Client: The target is a BrnT family toxin from Acetobacteraceae: MIQPVPLRDYSVFTDEGLFSAYYIAYTIRMRYDWDDTKRAANIAKHGVDFTAAEDFEWDVALVIASHSATEPRLVGIAPIRRRLHVLVYSIETRIVRIISLRKANRREAKLYEAQT

The starting minibinder is: MSERFRRSFRGRYLLRSGGDRAPLRVTVDEDERGNLHVALRADDLDADQEEQLPDAVASALFALAQRRR

Modelled complex:
Amino acid sequence: MIQPVPLRDYSVFTDEGLFSAYYIAYTIRMRYDWDDTKRAANIAKHGVDFTAAEDFEWDVALVIASHSATEPRLVGIAPIRRRLHVLVYSIETRIVRIISLRKANRREAKLYEAQT
Amino acid sequence: MSERFRRSFRGRYLLRSGGDRAPLRVTVDEDERGNLHVALRADDLDADQEEQLPDAVASALFALAQRRR
């Protein structure tokens, strides 16, 4: 069971970046989840199974946080087996809920290269 | 504090506000006891961008947990 501990002391400052350290002790069990109907639709539309997210290279990912009045989403760009992919997901209670997964287009690849 | 960590994750994030994107760097370091040290580095963020911080941190924690040693 994953029991997240709320972050208590963090700082964001205007003049320069500042590291703020928090000490959180907990056991993490993290997993992917998805709607099976969306998984099937993603395969039909993009030819990519959500299970490929297990190989998503988070260490080199660029993540764009998306503001939404109703459903906040994150967009990660990173390789899966040497091909850039775009993973659209949300996070709640230590679960990454996959919304879509597809190969990156040329514009997205350029954004990734400019930011990495 | 100790600077010896078992695992570390350093993520690059873009926080959106209208058409603008502000960079955020998140560092998560796991020490030898399993405690997590989370650091956020960003310039001025507006209120919409600040609301995205919990999701960015959660994403970084997920990414750390996915790392193999």

Consultant: Every structure and binding effect here is a computer prediction, not a measurement.

Client: Binder Arg12, in strand 1, pairs backbones with target Val63 and hydrogen-bonds to the backbone of target Gln115. Does predicted binding drop with Arg12→Phe?

Consultant: Yes, sharply. No reliable binding mode emerges, perhaps because phenylalanine's ring cannot donate hydrogen bonds. The start remains the incumbent, the base for each mutant until one beats it.

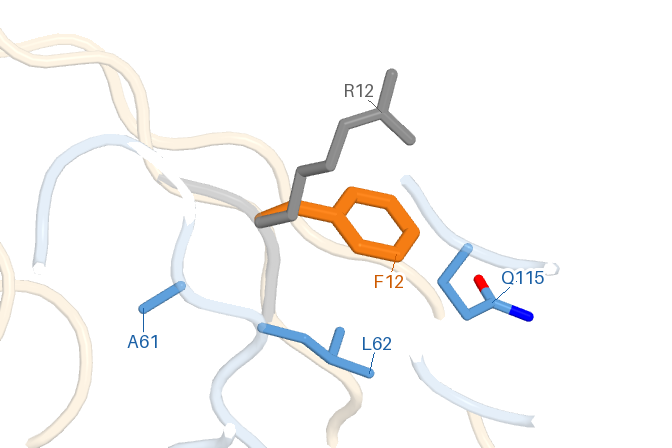
Arg12→Phe near target Ala61, Leu62 and Gln115, with the old side chain gray, the new orange and target residues blue. The close-ups each come from a single predicted structure, whose polar contacts are dashed; some don't hold up in repeat predictions, and the text doesn't count them.

Client: Binder Tyr13 rests against target Val63. Which way does affinity move with Tyr13→Ala?

Consultant: Downward, in the prediction. The binder's placement becomes uncertain; alanine is probably too small to cover that valine.

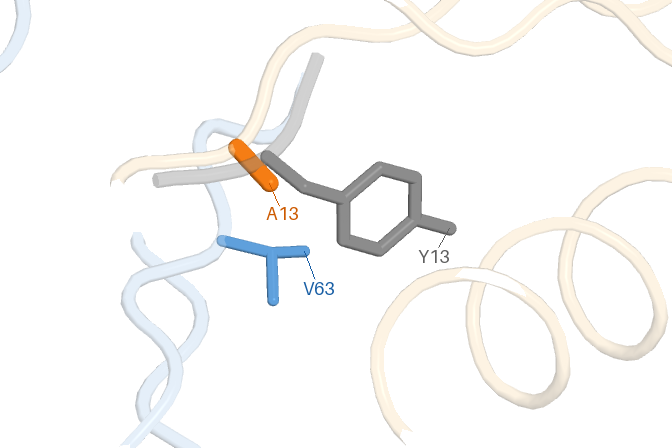
Tyr13→Ala beside target Val63.

Client: Is Asp55→Ser, where the binder's helix meets target Leu74, likely to harm binding?

Consultant: No, it is predicted to be neutral. Serine keeps that contact, and the binder shifts, bringing its Val57 against target Tyr22. The negative charge seems dispensable.

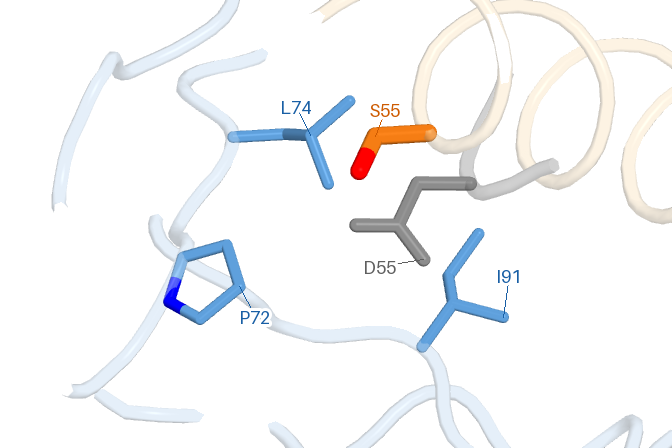
Asp55→Ser with target Pro72, Leu74 and Ile91.

Client: Binder Leu15, in strand 1, only grazes target Ala65. How does Leu15→Trp rank against the incumbent?

Consultant: Far below in predicted binding, with no dependable docking. The bulky indole may crowd the paired strands.

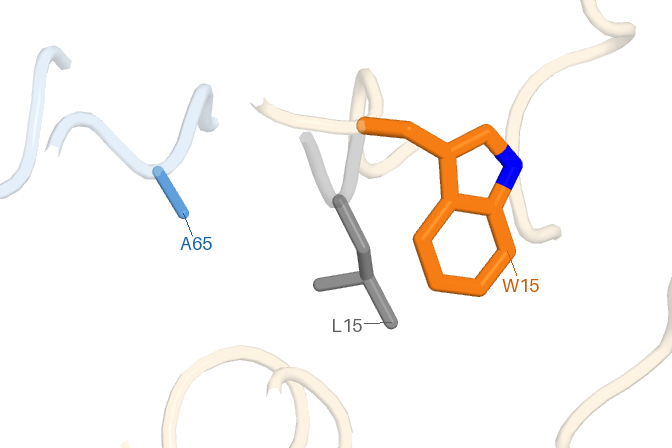
Leu15→Trp beside target Ala65.

Client: Classify Tyr13→Ile/Asp43→Ile. The tyrosine lies against target Val63, while the aspartate, in a loop, brushes target Thr14.

Consultant: Strongly affinity-reducing, as computed, and no clear complex forms. Losing the aromatic ring may contribute, but the two changes cannot be separated.

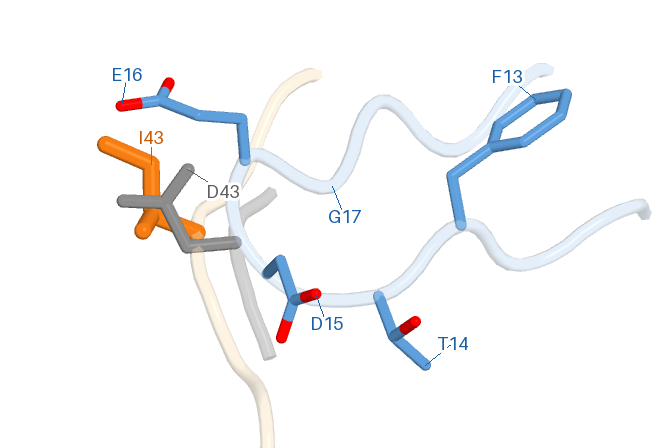
Asp43→Ile near target Thr14, Asp15 and Glu16.

Client: Glu51, on the binder's helix, hardly reaches target His67. Is Glu51→Lys a predicted improvement?

Consultant: No, roughly equal. Lysine finds no lasting partner, suggesting that charge matters little at this peripheral spot.

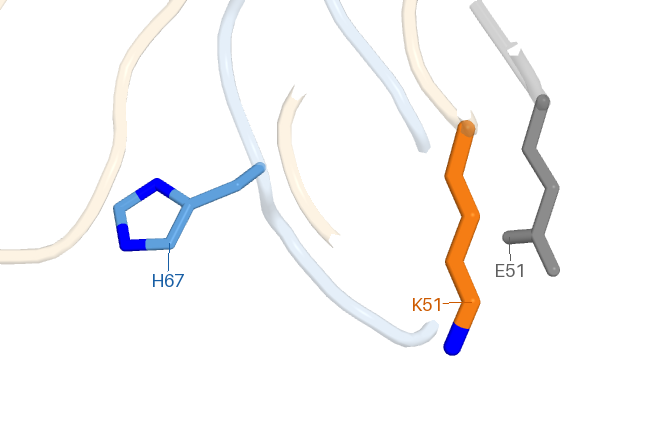
Glu51→Lys beside target His67.

Client: Phe62, on the binder's helix, nestles among target Met30, Arg31, Tyr32, Trp58 and Val96. Does binding fall with Phe62→Ile?

Consultant: Yes, predicted binding falls steeply, leaving no trustworthy arrangement. Shorter, branched isoleucine probably cannot fill this largely hydrophobic pocket as a flat ring does.

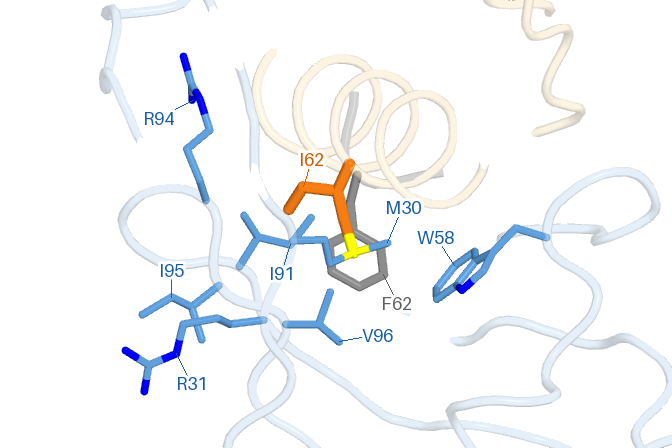
Phe62→Ile among target Met30, Arg31, Trp58 and Val96.

Client: In the binder's first strand, Phe9 contacts target Trp58 and Asp59, and Tyr13 contacts target Val63. Where does affinity go with Phe9→Leu/Tyr13→Trp?

Consultant: Far downward, as modelled, without a settled binding mode. Leucine may cover less surface, or tryptophan may be too large; either could be responsible.

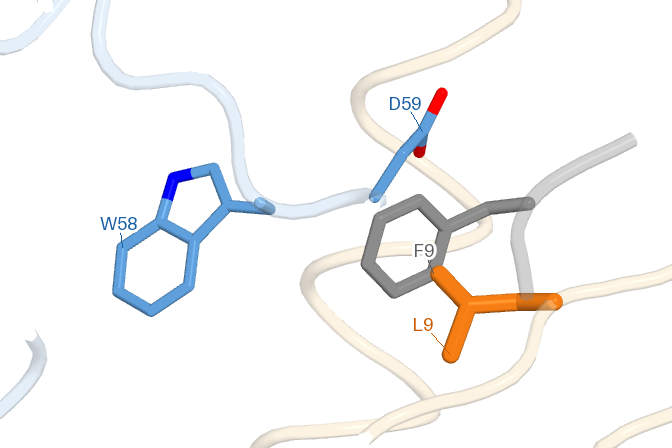
Phe9→Leu beside target Trp58 and Asp59.

Client: Is Arg16→Ile/Phe62→Tyr likely to hurt? Binder Arg16, in strand 1, leans on target Ile64, and binder Phe62 occupies the pocket by target Met30.

Consultant: Yes, severe harm is predicted, and the placement is unreliable. Burying tyrosine's hydroxyl could be costly, though losing the arginine may also matter.

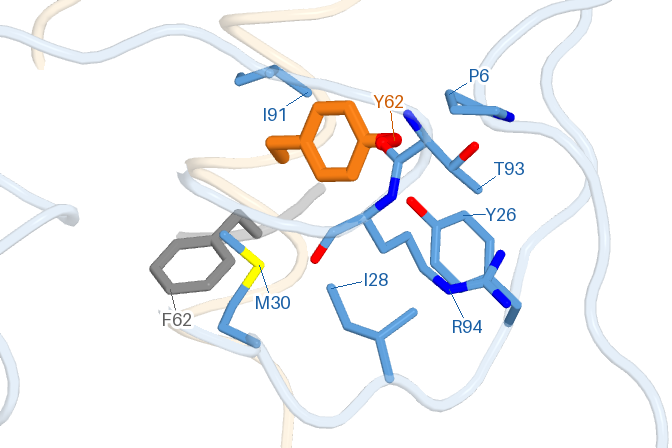
Phe62→Tyr near target Ile28, Met30 and Ile91.

Client: Binder Asn35, in strand 3, skims target Ile24 and Ala25. Where does Asn35→Arg rank?

Consultant: Far above the incumbent in predicted binding, so it takes over. The binder repositions, yet arginine only brushes target Tyr23. That contact does not explain the gain.

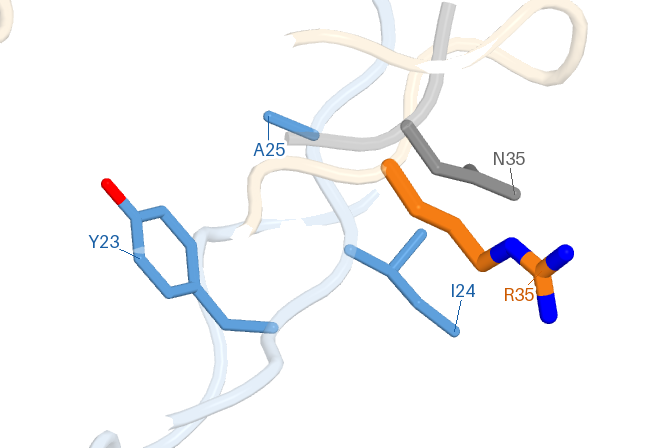
Asn35→Arg with target Tyr23, Ile24 and Ala25.

Client: Binder Arg12 now touches target Thr116, besides bonding to the backbones of target Val63 and Gln115. How would you classify Arg12→Asn?

Consultant: Affinity-reducing, by prediction. Of those contacts only the Val63 pairing survives, and binder Leu36 leaves target Tyr23. Together with the phenylalanine mutant, this suggests the position needs both reach and hydrogen-bond donors.

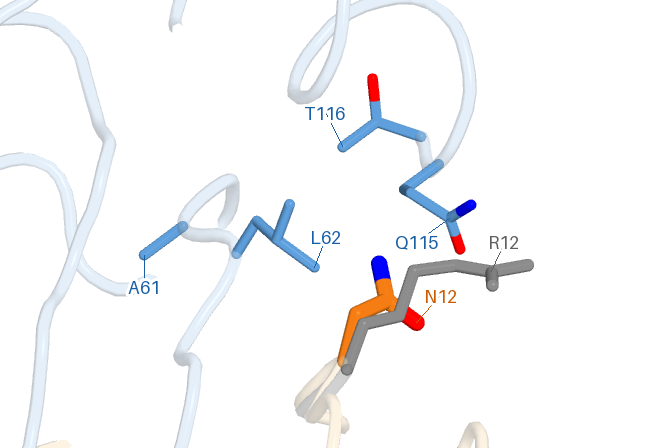
Arg12→Asn near target Leu62, Gln115 and Thr116.

Client: Binder Asp44 sits in a loop without a stable target contact. Does Asp44→Pro improve on the incumbent?

Consultant: Yes, it is a predicted improvement and is carried forward. The binder shifts, though proline has no lasting contact either. Its ring may stiffen the loop in a useful shape.

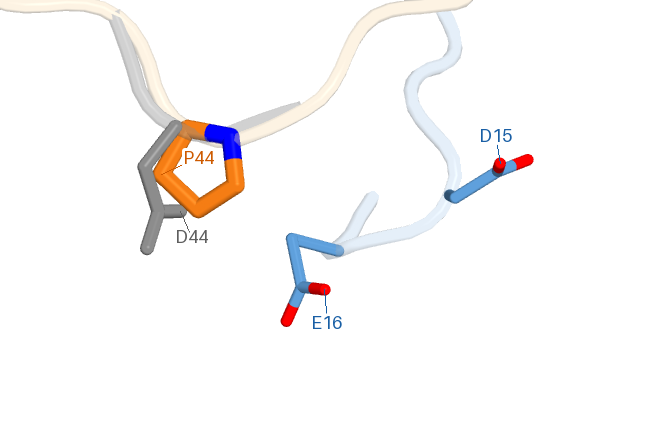
Asp44→Pro with target Asp15 and Glu16.

Client: Binder Arg35 now has no consistent target partner. Does binding decline with Arg35→Leu?

Consultant: Yes, computed binding declines, even though leucine settles against target Ile24 as the binder moves. An added hydrophobic contact is not automatically a gain, and arginine's advantage remains unexplained.

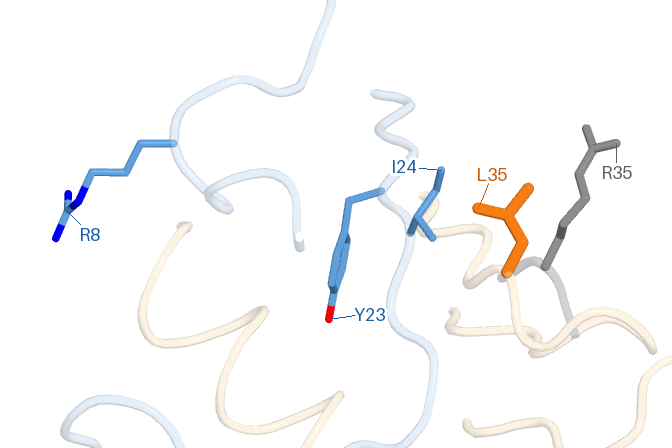
Arg35→Leu near target Arg8, Tyr23 and Ile24.

Client: Which direction does affinity take with Phe62→Pro, at the pocket lined by target Met30, Tyr32 and Trp58?

Consultant: Steeply downward in the prediction, with no credible docking. Proline removes the aromatic ring and, lacking a backbone NH, probably disrupts the helix too.

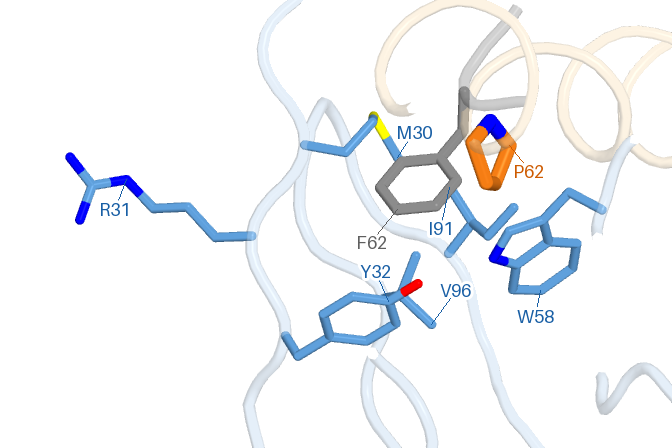
Phe62→Pro among target Met30, Tyr32, Trp58 and Val96.

Client: Next door on the binder's helix, Leu61 just grazes target Met30. Should Leu61→Val be harmful?

Consultant: No, it is expected to be neutral, so the incumbent stays. Valine meets target Ile2, binder Val57 meets target Tyr23, and binder Arg12 bonds to the backbone of target Gln115, apparently without net benefit.

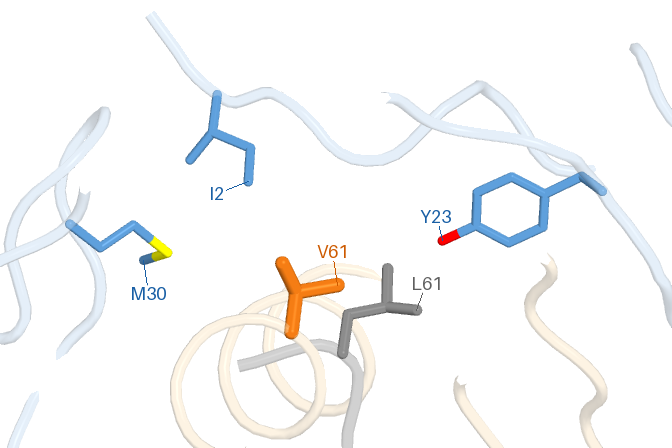
Leu61→Val with target Ile2, Tyr23 and Met30.

Client: Binder Arg41, in strand 3, forms a salt bridge with target Asp15. How does Arg41→Met compare with the incumbent?

Consultant: Below it in modelled binding. Methionine holds no steady contact, and the binder shifts, its Arg12 reaching target Thr116 and the backbone of target Val60. Losing the charge pair probably outweighs those additions.

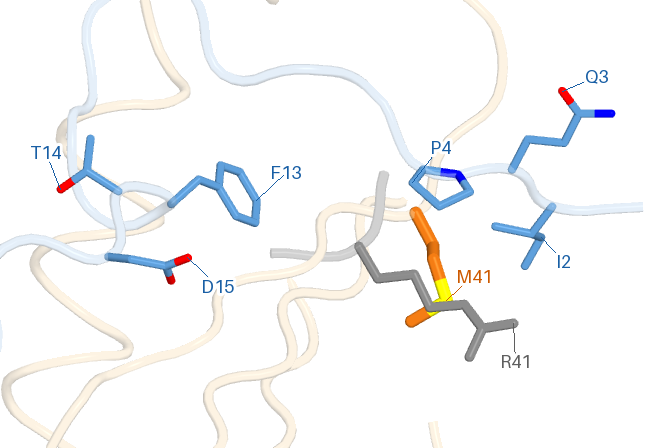
Arg41→Met near target Phe13, Thr14 and Asp15.

Client: Classify Met1→Pro/Gln52→Leu. The binder's terminal methionine has no regular partner, while the glutamine, on its helix, lies against target Ala65 and His67.

Consultant: Affinity-enhancing, as predicted, and both changes join the incumbent. Leucine keeps those contacts and adds target Ser66 and Pro72, while binder Arg12 gains hydrogen bonds to the backbones of target Val60, Ala61 and Gln115. Proline stays unengaged. Better nonpolar packing by leucine is plausible, but neither change is tested alone.

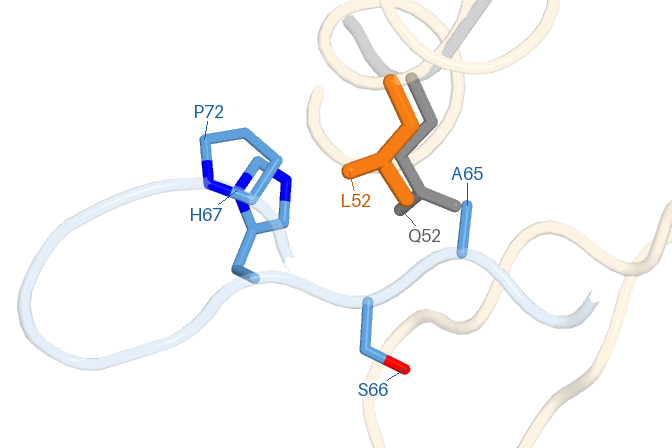
Gln52→Leu with target Ala65, Ser66, His67 and Pro72.

Client: Binder Leu40, in strand 3, presses against target Phe19, and binder Ala42, in a loop, skims target Glu16. Is Leu40→Gln/Ala42→Ser an improvement?

Consultant: No, a large predicted step backward. Neither new residue keeps hold of the target. The binder moves, its Phe9 losing target Trp58 and its Arg16 gaining target Ile64. The added polarity may suit this surface poorly.

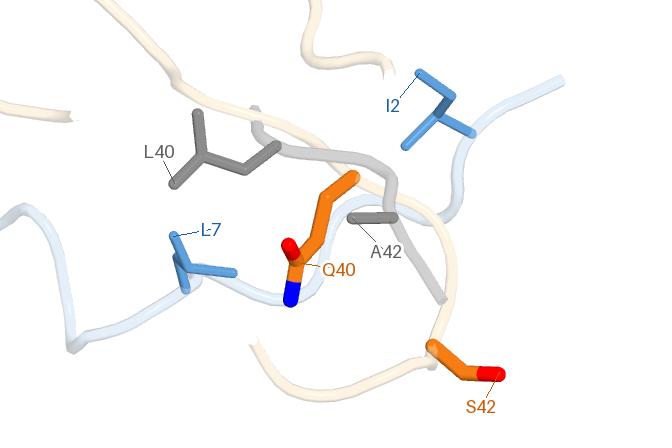
Leu40→Gln/Ala42→Ser near target Ile2 and Leu7, with the old binder overlaid on the new pose.

Client: Does binding go down with Leu40→Gln alone, at that contact with target Phe19?

Consultant: Yes, far down in the prediction, with no convincing placement. This change is enough to do the damage without the serine, probably because a polar amide is a poor partner for the phenyl ring.

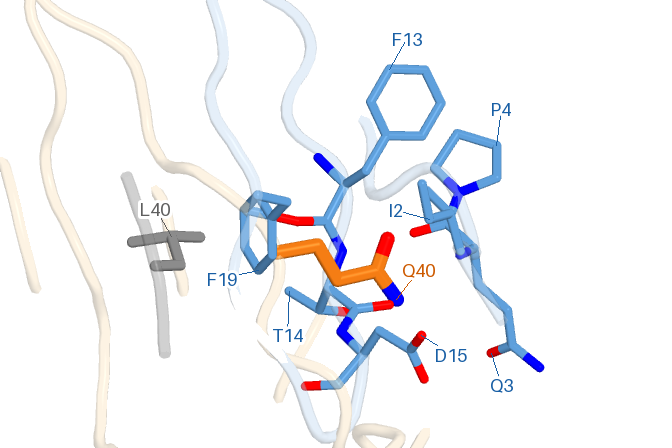
Leu40→Gln overlaid on the earlier design's pose, near target Ile2, Phe13 and Phe19.

Client: Which design is best overall?

Consultant: The one carrying Met1→Pro/Asn35→Arg/Asp44→Pro/Gln52→Leu. Its interface is confidently modelled, and its predicted binding is far better than the start's.

Its sequence is: PSERFRRSFRGRYLLRSGGDRAPLRVTVDEDERGRLHVALRADPLDADQEELLPDAVASALFALAQRRR

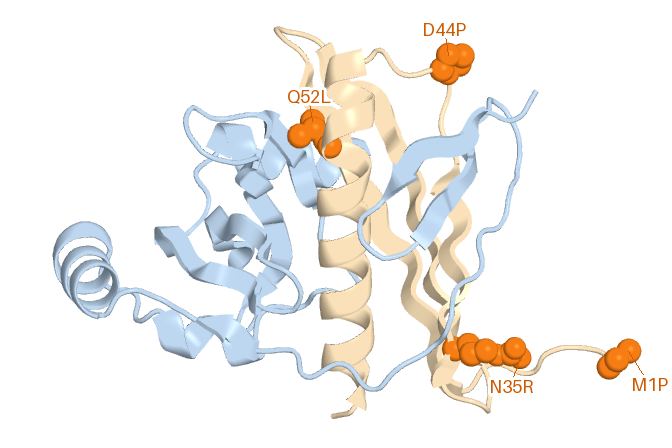
The final complex, target pale blue and binder pale orange, with side chains that differ from the start as orange spheres.

Client: What does this target want from a binder?

Consultant: The predictions favor a first strand that pairs backbones with target Val63 and Ala65 through binder residues 12, 14 and 16. Along it, they prefer long, hydrogen-bonding Arg12 and aromatic Tyr13, while binder Phe9 covers target Trp58. On the binder's helix, they favor Phe62's plain aromatic ring in the hydrophobic pocket, and probably nonpolar Leu52 beside target Pro72.

In and around the binder's third strand, they favor hydrophobic Leu40 against target Phe19, arginines at 35 and 41, and proline at 44. Direct contacts do not account for binder Arg35 or Pro44, and binder Arg41 ends up against target Leu18, so its earlier salt bridge may not be the whole story.

Binder positions 51, 55 and 61 tolerate the changes tried. The predictions argue against bulky tryptophan at 15, a polar side chain at 40, trimming 12 or 13, and removing the aromatic ring at 62.